The surface this nanobody is meant to cover is a patch of short helices and loops near the N-terminus of its target, a bacterial Peptidase M15A C-terminal domain-containing protein.

Target sequence: MERLNKINDIDIAPHFKLSEFACPCCKRVMLHPLLLKKLVEFRAIIKKPIYITSGYRCSEYNQKVGGIKSSYHLLGLAADIQVEGVSALDLLEYAEMINFAGIGFYEKKNFLHLDVRPTKLARWRG

Starting nanobody: QVQLQESGGGLVQAGGSLRLSCAASGNIFSIGVMGWYRQAPGKEREFVASILLPDIIKYADSVKGRFTISRDNAKNTVYLQMNSLKPEDTAVYYCAVFMLFVVVTLEDSVYWGQGTQVTVSS

Folding the sequences together gives this model.
Amino acid sequence: MERLNKINDIDIAPHFKLSEFACPCCKRVMLHPLLLKKLVEFRAIIKKPIYITSGYRCSEYNQKVGGIKSSYHLLGLAADIQVEGVSALDLLEYAEMINFAGIGFYEKKNFLHLDVRPTKLARWRG
Amino acid sequence: QVQLQESGGGLVQAGGSLRLSCAASGNIFSIGVMGWYRQAPGKEREFVASILLPDIIKYADSVKGRFTISRDNAKNTVYLQMNSLKPEDTAVYYCAVFMLFVVVTLEDSVYWGQGTQVTVSS
């Protein structure tokens, strides 16, 4: 129902809608509350809109985009993000201050992977 | 699989206060965000307030400074303290809960209560 979908696609936290994290393949969504909390904190420091380029991924979509089998996107624990007019290099400093457990720096594609993995901290360049 | 029971609505004079409550029961383990929405006759349902954590709260501009949302996780209950009520606050108030950390469609991501009437007379 169009009205119900409009009502359900509202802000679930300051500056974030659940639909922003949905898998583009299946339109289903999974979002861990800790990821949402840290993204809200991240948004508050940056003071600019955050574009979620990839949130939850179903297994089919994850394979299609070349994601690893153990990707935290499959568990709603990860988001790839960009901020218009801000380089991923500049965003990296803010992401470290928020202390995301996983941070992937993709300089050429100009995005960050951010996750709240329950394991040891991870940092990498894509 | 989640049932929501609102209470606390009623008739009140302008400038008065009401406290709404909404208790969640059933399959409550994946409830993440709790919130309040309202719908006046002939209007679209609109956002009022939502809470994930005590420090992650959002209010509609029209209620900031007058309404306070809180939740008691032990009771799975969300509250809306409404102060300095105005006739334009008259509406049916709906409790909503948003499921997090489960794989759902957007349609299945939210459960709604049946609503409680708030009427503010001048």

All structures and outcomes here are computed predictions, plausible but untested by experiment. Residues are numbered sequentially along each chain, not by an antibody scheme. Each variant is made from, and compared with, the working design, meaning the best one so far.

## Variant 1: position 109

The starting binder has no reliable pose on the target, so its contacts are unknown. How does tyrosine in place of Ser109, in CDR3, alter recognition?

Prediction: Recognition worsens. The pose remains uncertain and offers no explanation.

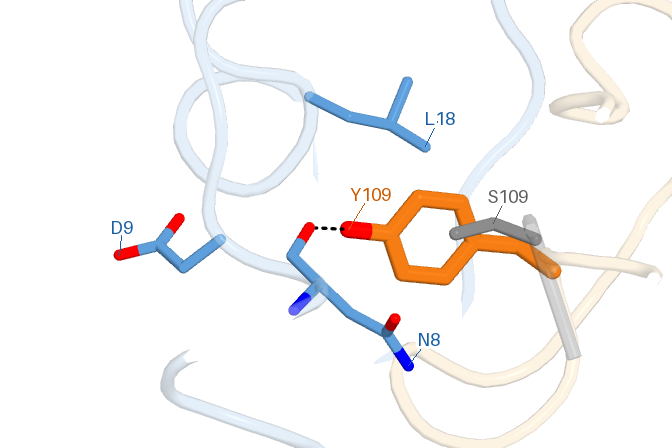
Tyrosine in place of Ser109 near target Asn8, Asp9 and Leu18, with the old side chain gray, the new one orange and target residues blue. Only one of the repeated predictions is pictured each time, with dashes for its possible hydrogen bonds; the description keeps to bonds found in a majority of the models.

## Variant 2: positions 56, 101, 103 and 105

This variant puts tryptophan in place of Ile56 in CDR2, and glutamine, lysine and serine in place of Phe101, Val103 and Thr105 in CDR3. None has known contacts. Do these changes impair binding?

Prediction: Yes, modelled binding is impaired. There is still no dependable pose, and no one change can be blamed.

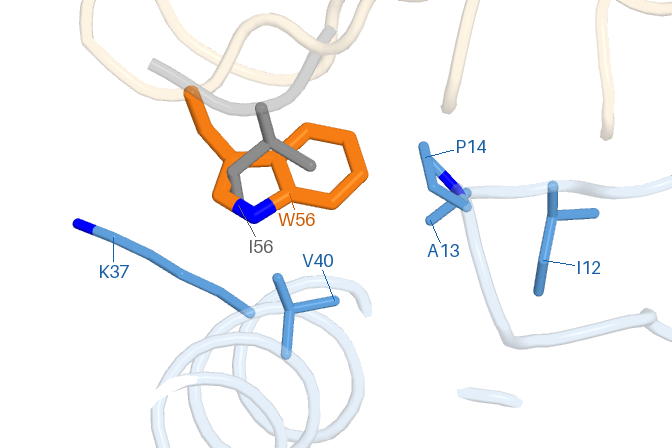
Tryptophan in place of Ile56, with target Pro14, Lys37 and Val40.

## Variant 3: position 106

If the binder carried serine in place of Leu106, another CDR3 residue with unknown partners, would binding get stronger?

Prediction: No, it is expected to weaken. The binder again lacks a clear position, and the starting sequence remains the working design.

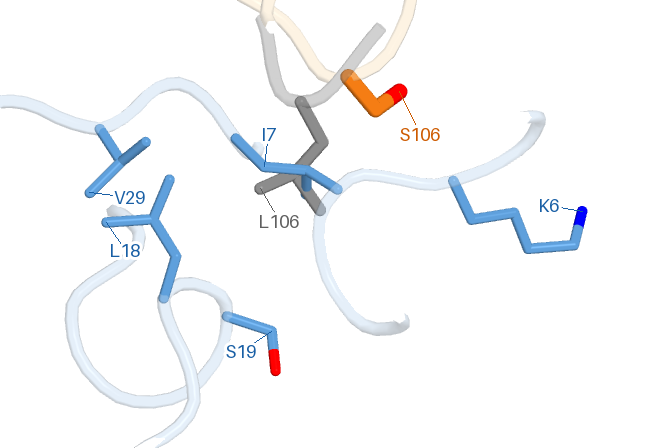
Serine in place of Leu106, with target Leu18, Ser19 and Val29.

## Variant 4: position 103

Does leucine in place of Val103, whose contacts are likewise undefined, give better affinity than the working design has?

Prediction: Yes, far better computed affinity, and the change is kept. The binder now takes a definite pose, with Leu103 against target Arg28, Met30 and Tyr56. Leucine's extra reach probably lets it meet the nonpolar parts of these side chains and anchor CDR3.

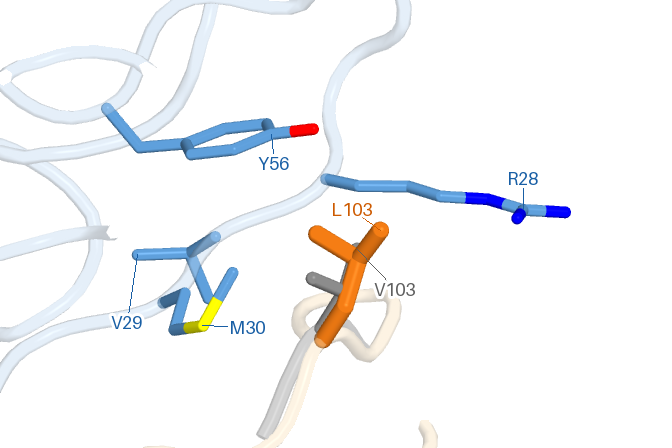
Leucine in place of Val103, with target Arg28, Met30 and Tyr56.

## Variant 5: position 100

In CDR3, Leu100 rests on target Leu31 and Pro33. How does threonine in its place alter recognition?

Prediction: Recognition worsens greatly, and the pose becomes uncertain. Short, polar threonine is probably a poor partner for this hydrophobic pair.

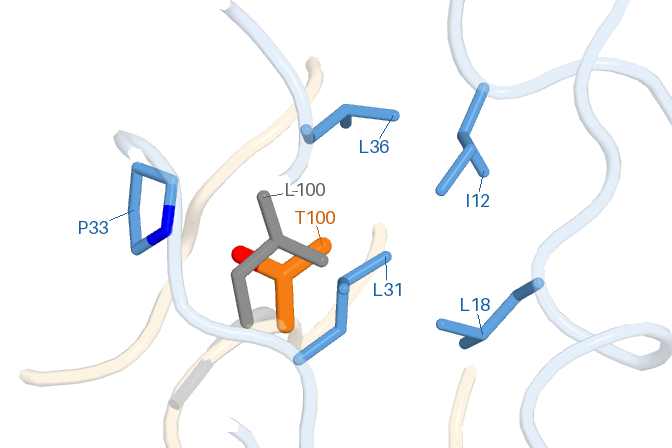
Threonine in place of Leu100, with target Leu31 and Pro33.

## Variant 6: position 103

Binder Leu103 lies against target Arg28, Met30 and Tyr56. Does isoleucine in its place impair binding?

Prediction: Yes, predicted binding is impaired. Isoleucine meets the same residues, so the contacts alone do not explain the loss. Branching next to the backbone, shared with valine, may fit less well.

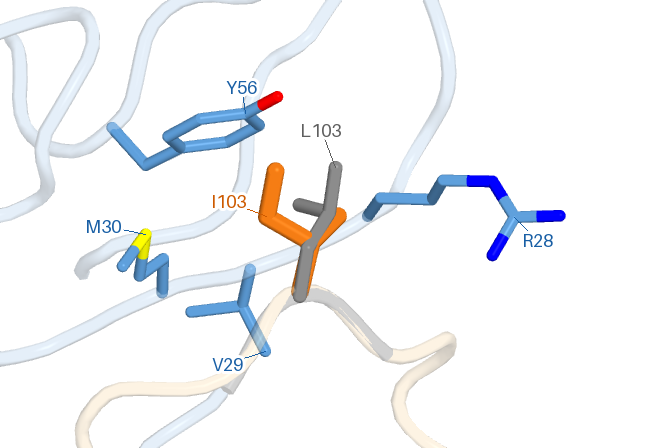
Isoleucine in place of Leu103, with target Arg28, Met30 and Tyr56.

## Variant 7: position 52

In CDR2, Leu52 touches target Leu36. With valine in its place, would binding get stronger?

Prediction: No, modelled binding stays about the same, and leucine remains. Val52 meets target Leu36 and Lys37. Binder Arg45, Ser50 and Lys58 gain contacts while Leu53 loses its own with target Lys37, so the shifts may cancel.

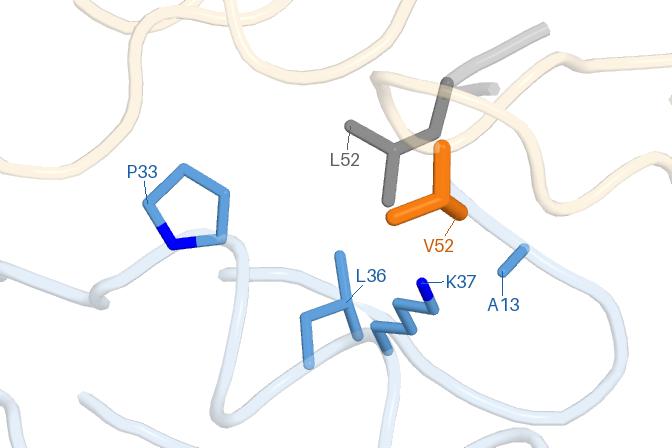
Valine in place of Leu52, with target Leu36 and Lys37.

## Variant 8: positions 57, 101, 102 and 105

Binder Phe101 contacts target Met30, Leu31, His32 and Leu77, and makes a backbone-to-backbone hydrogen bond with Leu31. Binder Ile57, Val102 and Thr105 only graze the target. Do phenylalanine in place of Ile57 and proline, glycine and tyrosine in place of Phe101, Val102 and Thr105 give better affinity?

Prediction: No, far poorer computed affinity, with no reliable pose. Proline cannot donate a backbone hydrogen bond and may disrupt the pairing with target Leu31, though its effect is not isolated.

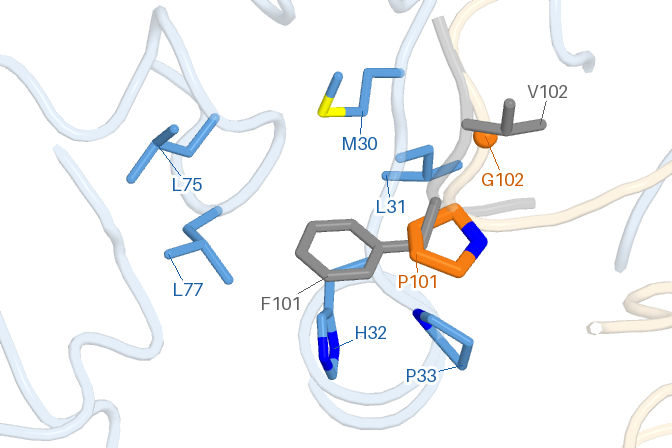
Proline and glycine in place of Phe101 and Val102, with target Met30, Leu31 and His32.

## Variant 9: position 53

In CDR2, Leu53 leans on target Lys37. How does phenylalanine in its place alter recognition?

Prediction: Recognition improves, and the change joins the working design. Phe53 touches target Pro33 as well as Lys37, probably because its ring spans more nonpolar surface.

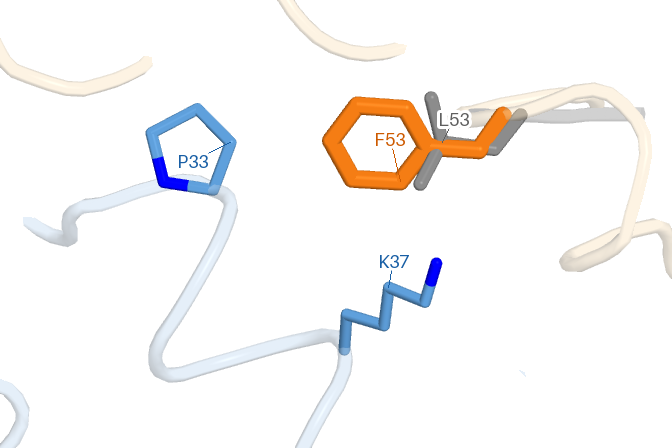
Phenylalanine in place of Leu53, with target Pro33 and Lys37.

## Variant 10: position 109

Binder Ser109 now brushes target Leu18. Does tyrosine in its place impair binding?

Prediction: Yes, predicted binding is impaired. Tyr109 settles against target Leu18 and binder Leu106 reaches target Ala22, but binder Val110 loses target Asn8. The bulky ring may displace its neighbours.

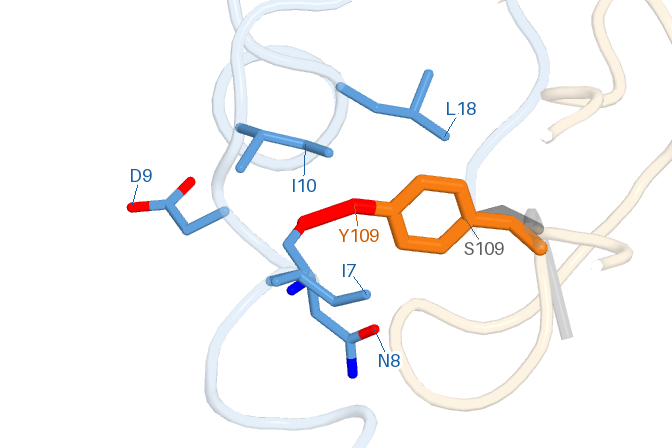
Tyrosine in place of Ser109, with target Asn8 and Leu18.

## Variant 11: position 58

In CDR2, Lys58 touches target Pro14 and forms a salt bridge with target Asp11. With tyrosine in its place, would binding get stronger?

Prediction: Yes, it is expected to strengthen, and the change is kept. Tyr58 covers target Ala13, Pro14 and Val40, a nonpolar patch that plausibly suits a ring. In the framework, Tyr37 hydrogen-bonds to the backbone of target Asp11, while Arg45 and Phe47 gain contacts. These gains apparently outweigh losing the Lys58 salt bridge, the contacts of binder Phe53, and a salt bridge from binder Asp55 to target Lys37.

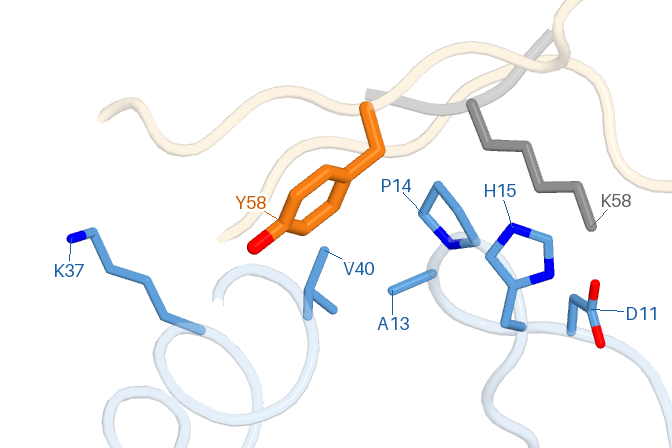
Tyrosine in place of Lys58, with target Asp11, Ala13, Pro14 and Val40.

## Variant 12: position 59

Binder Tyr59 scarcely reaches target Pro14. Does phenylalanine in its place give better affinity?

Prediction: No, about equal computed affinity, so tyrosine stays. Phe59 is just as peripheral, suggesting that the hydroxyl contributes little.

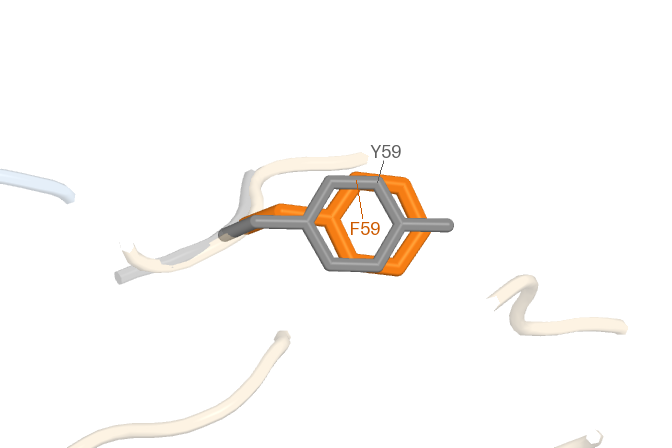
Phenylalanine in place of Tyr59, with no target residue near enough to draw.

## Variant 13: positions 50, 58, 98 and 106

Binder Ser50 hydrogen-bonds to the backbone of target Ile12, and Tyr58 covers its nonpolar patch. Binder Phe98 meets target Ile10 and Ile12, and binder Leu106 meets target Ser19, Ala22 and Val29. How do leucine, valine, tyrosine and phenylalanine in their respective places alter recognition?

Prediction: Recognition worsens greatly, and no clear pose survives. Removing the serine hydroxyl and the Tyr58 ring may both matter, but the four changes cannot be separated.

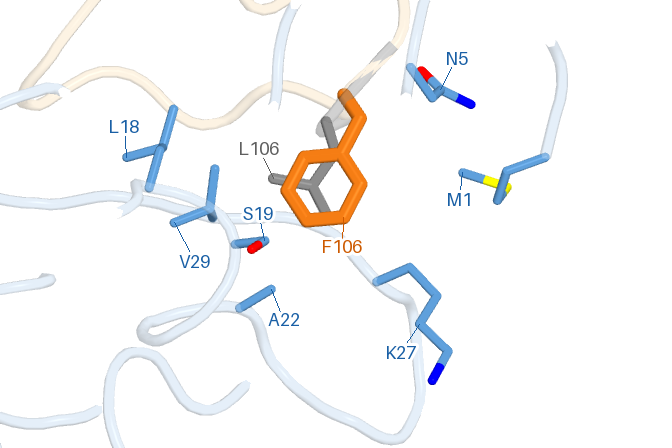
Phenylalanine in place of Leu106, with target Ser19, Ala22 and Val29.

## Variant 14: positions 29, 31, 98 and 101

In CDR1, Phe29 and Ile31 make no lasting contact. Binder Phe98 meets target Ile10 and Ile12, while binder Phe101 lies along target Met30 to Pro33 and touches Leu77. Do asparagine, aspartate, isoleucine and glycine in their respective places impair binding?

Prediction: No, modelled binding improves, and all four are kept. Asn29 makes no steady contact, Asp31 touches target Pro33, and Ile98 retains target Ile12. Gly101 gives up the ring's packing but preserves the backbone bond with target Leu31.

Binder Leu103 adds target Val29, and binder Leu106 and Glu107 gain backbone hydrogen bonds to target Asn8 and Asn5, though some packing is lost elsewhere. Smaller side chains may let CDR3 settle better, but no single change earns the credit.

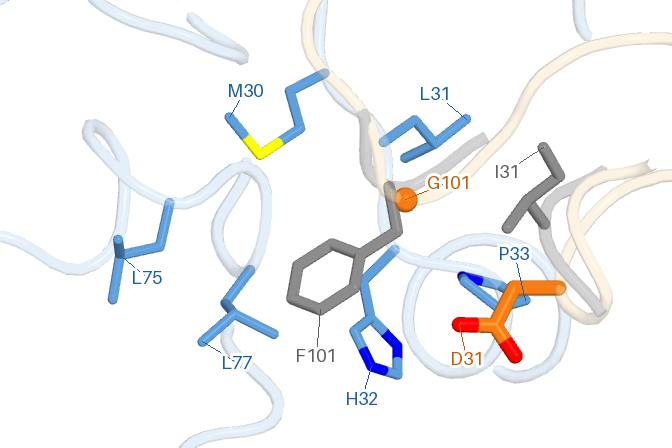
Glycine in place of Phe101 and aspartate in place of Ile31, with target Met30, Leu31 and Pro33.

## Variant 15: position 103

Binder Leu103 now contacts target Arg28, Val29, Met30 and Tyr56. With phenylalanine in its place, would binding get stronger?

Prediction: No, it is expected to weaken sharply. Phe103 retains only target Met30 and Tyr56, suggesting that a rigid ring cannot follow this surface as leucine does.

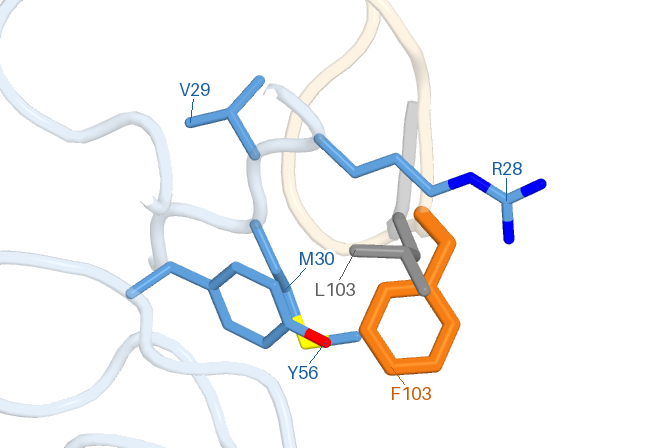
Phenylalanine in place of Leu103, with target Arg28, Val29, Met30 and Tyr56.

## Variant 16: position 102

Binder Val102 skims target Val29 and Met30. Does isoleucine in its place give better affinity?

Prediction: No, about equal computed affinity, and valine stays. Isoleucine touches the same pair just as lightly, so its extra carbon probably goes unused.

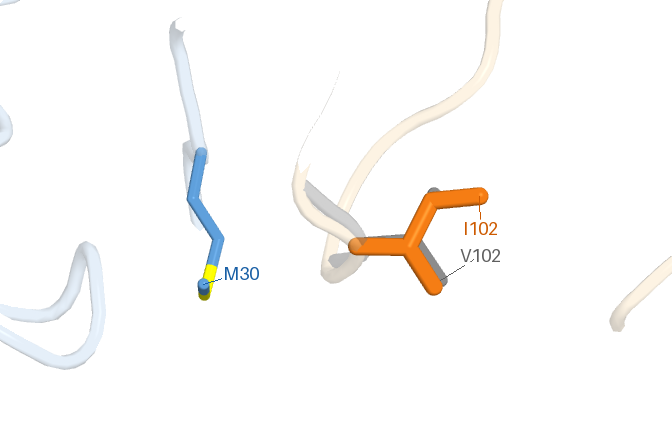
Isoleucine in place of Val102, with target Met30.

## Variant 17: position 103

Binder Leu103 still sits against target Arg28, Val29, Met30 and Tyr56. How does tyrosine in its place alter recognition?

Prediction: Recognition worsens. Tyr103 loses target Val29, again suggesting that a ring fits poorly. Unlike phenylalanine it keeps target Arg28, which may explain the smaller setback.

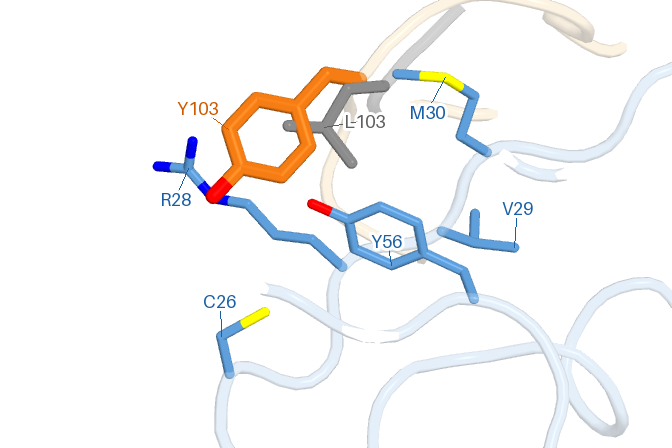
Tyrosine in place of Leu103, with target Arg28, Val29, Met30 and Tyr56.

## Variant 18: position 100

Binder Leu100 rests on target Leu31 and Pro33. Does alanine in its place impair binding?

Prediction: Yes, predicted binding is impaired. Ala100 only grazes target Leu31, and binder Glu107 loses its packing against target Leu4. A methyl group is probably too short to fill the space.

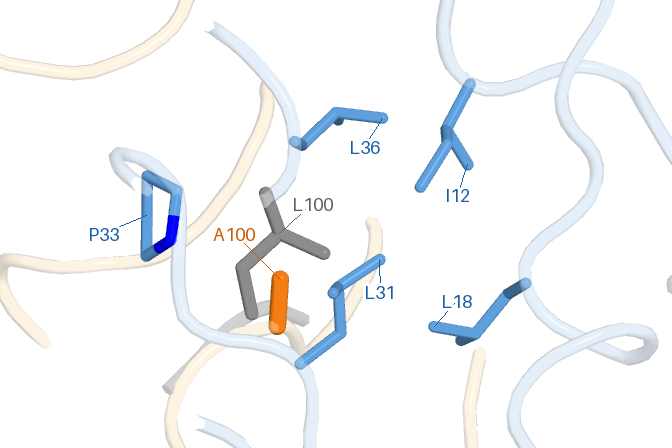
Alanine in place of Leu100, with target Leu31 and Pro33.

## The resulting design

The best design overall is variant 14, which has a well-defined modelled interface and is predicted to bind far better than the start. It carries Asn29, Asp31, Phe53, Tyr58, Ile98, Gly101 and Leu103.

Final sequence: QVQLQESGGGLVQAGGSLRLSCAASGNINSDGVMGWYRQAPGKEREFVASILFPDIIYYADSVKGRFTISRDNAKNTVYLQMNSLKPEDTAVYYCAVIMLGVLVTLEDSVYWGQGTQVTVSS

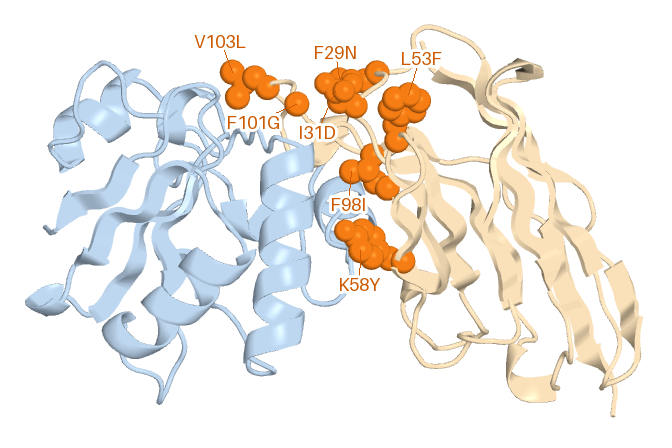
The whole final complex, with the target pale blue, the binder pale orange and side chains that differ from the start as orange spheres.

## What this target wants

The predictions favor a CDR3 anchored by two leucines: Leu103 against target Arg28, Val29, Met30 and Tyr56, and Leu100 against target Leu31 and Pro33. Nearby, binder Gly101 and Val104 pair their backbones with target Leu31 and Val29, which requires no large side chain at 101. Binder Leu106, Glu107, Val110 and Trp112 hold the target's N-terminal stretch around Asn8.

In CDR2, the predictions favor tyrosine at 58, covering target Ala13, Pro14 and Val40, even at the cost of a salt bridge. Phenylalanine at 53 helps when introduced, though its contacts do not persist. Conservative changes at 52, 59 and 102 make little difference.

The models argue against short side chains at 100, valine, isoleucine or aromatic rings at 103, serine at 106, tyrosine at 109 and, less certainly, proline at 101. At the anchors they favor leucine's particular length and shape over hydrophobicity alone.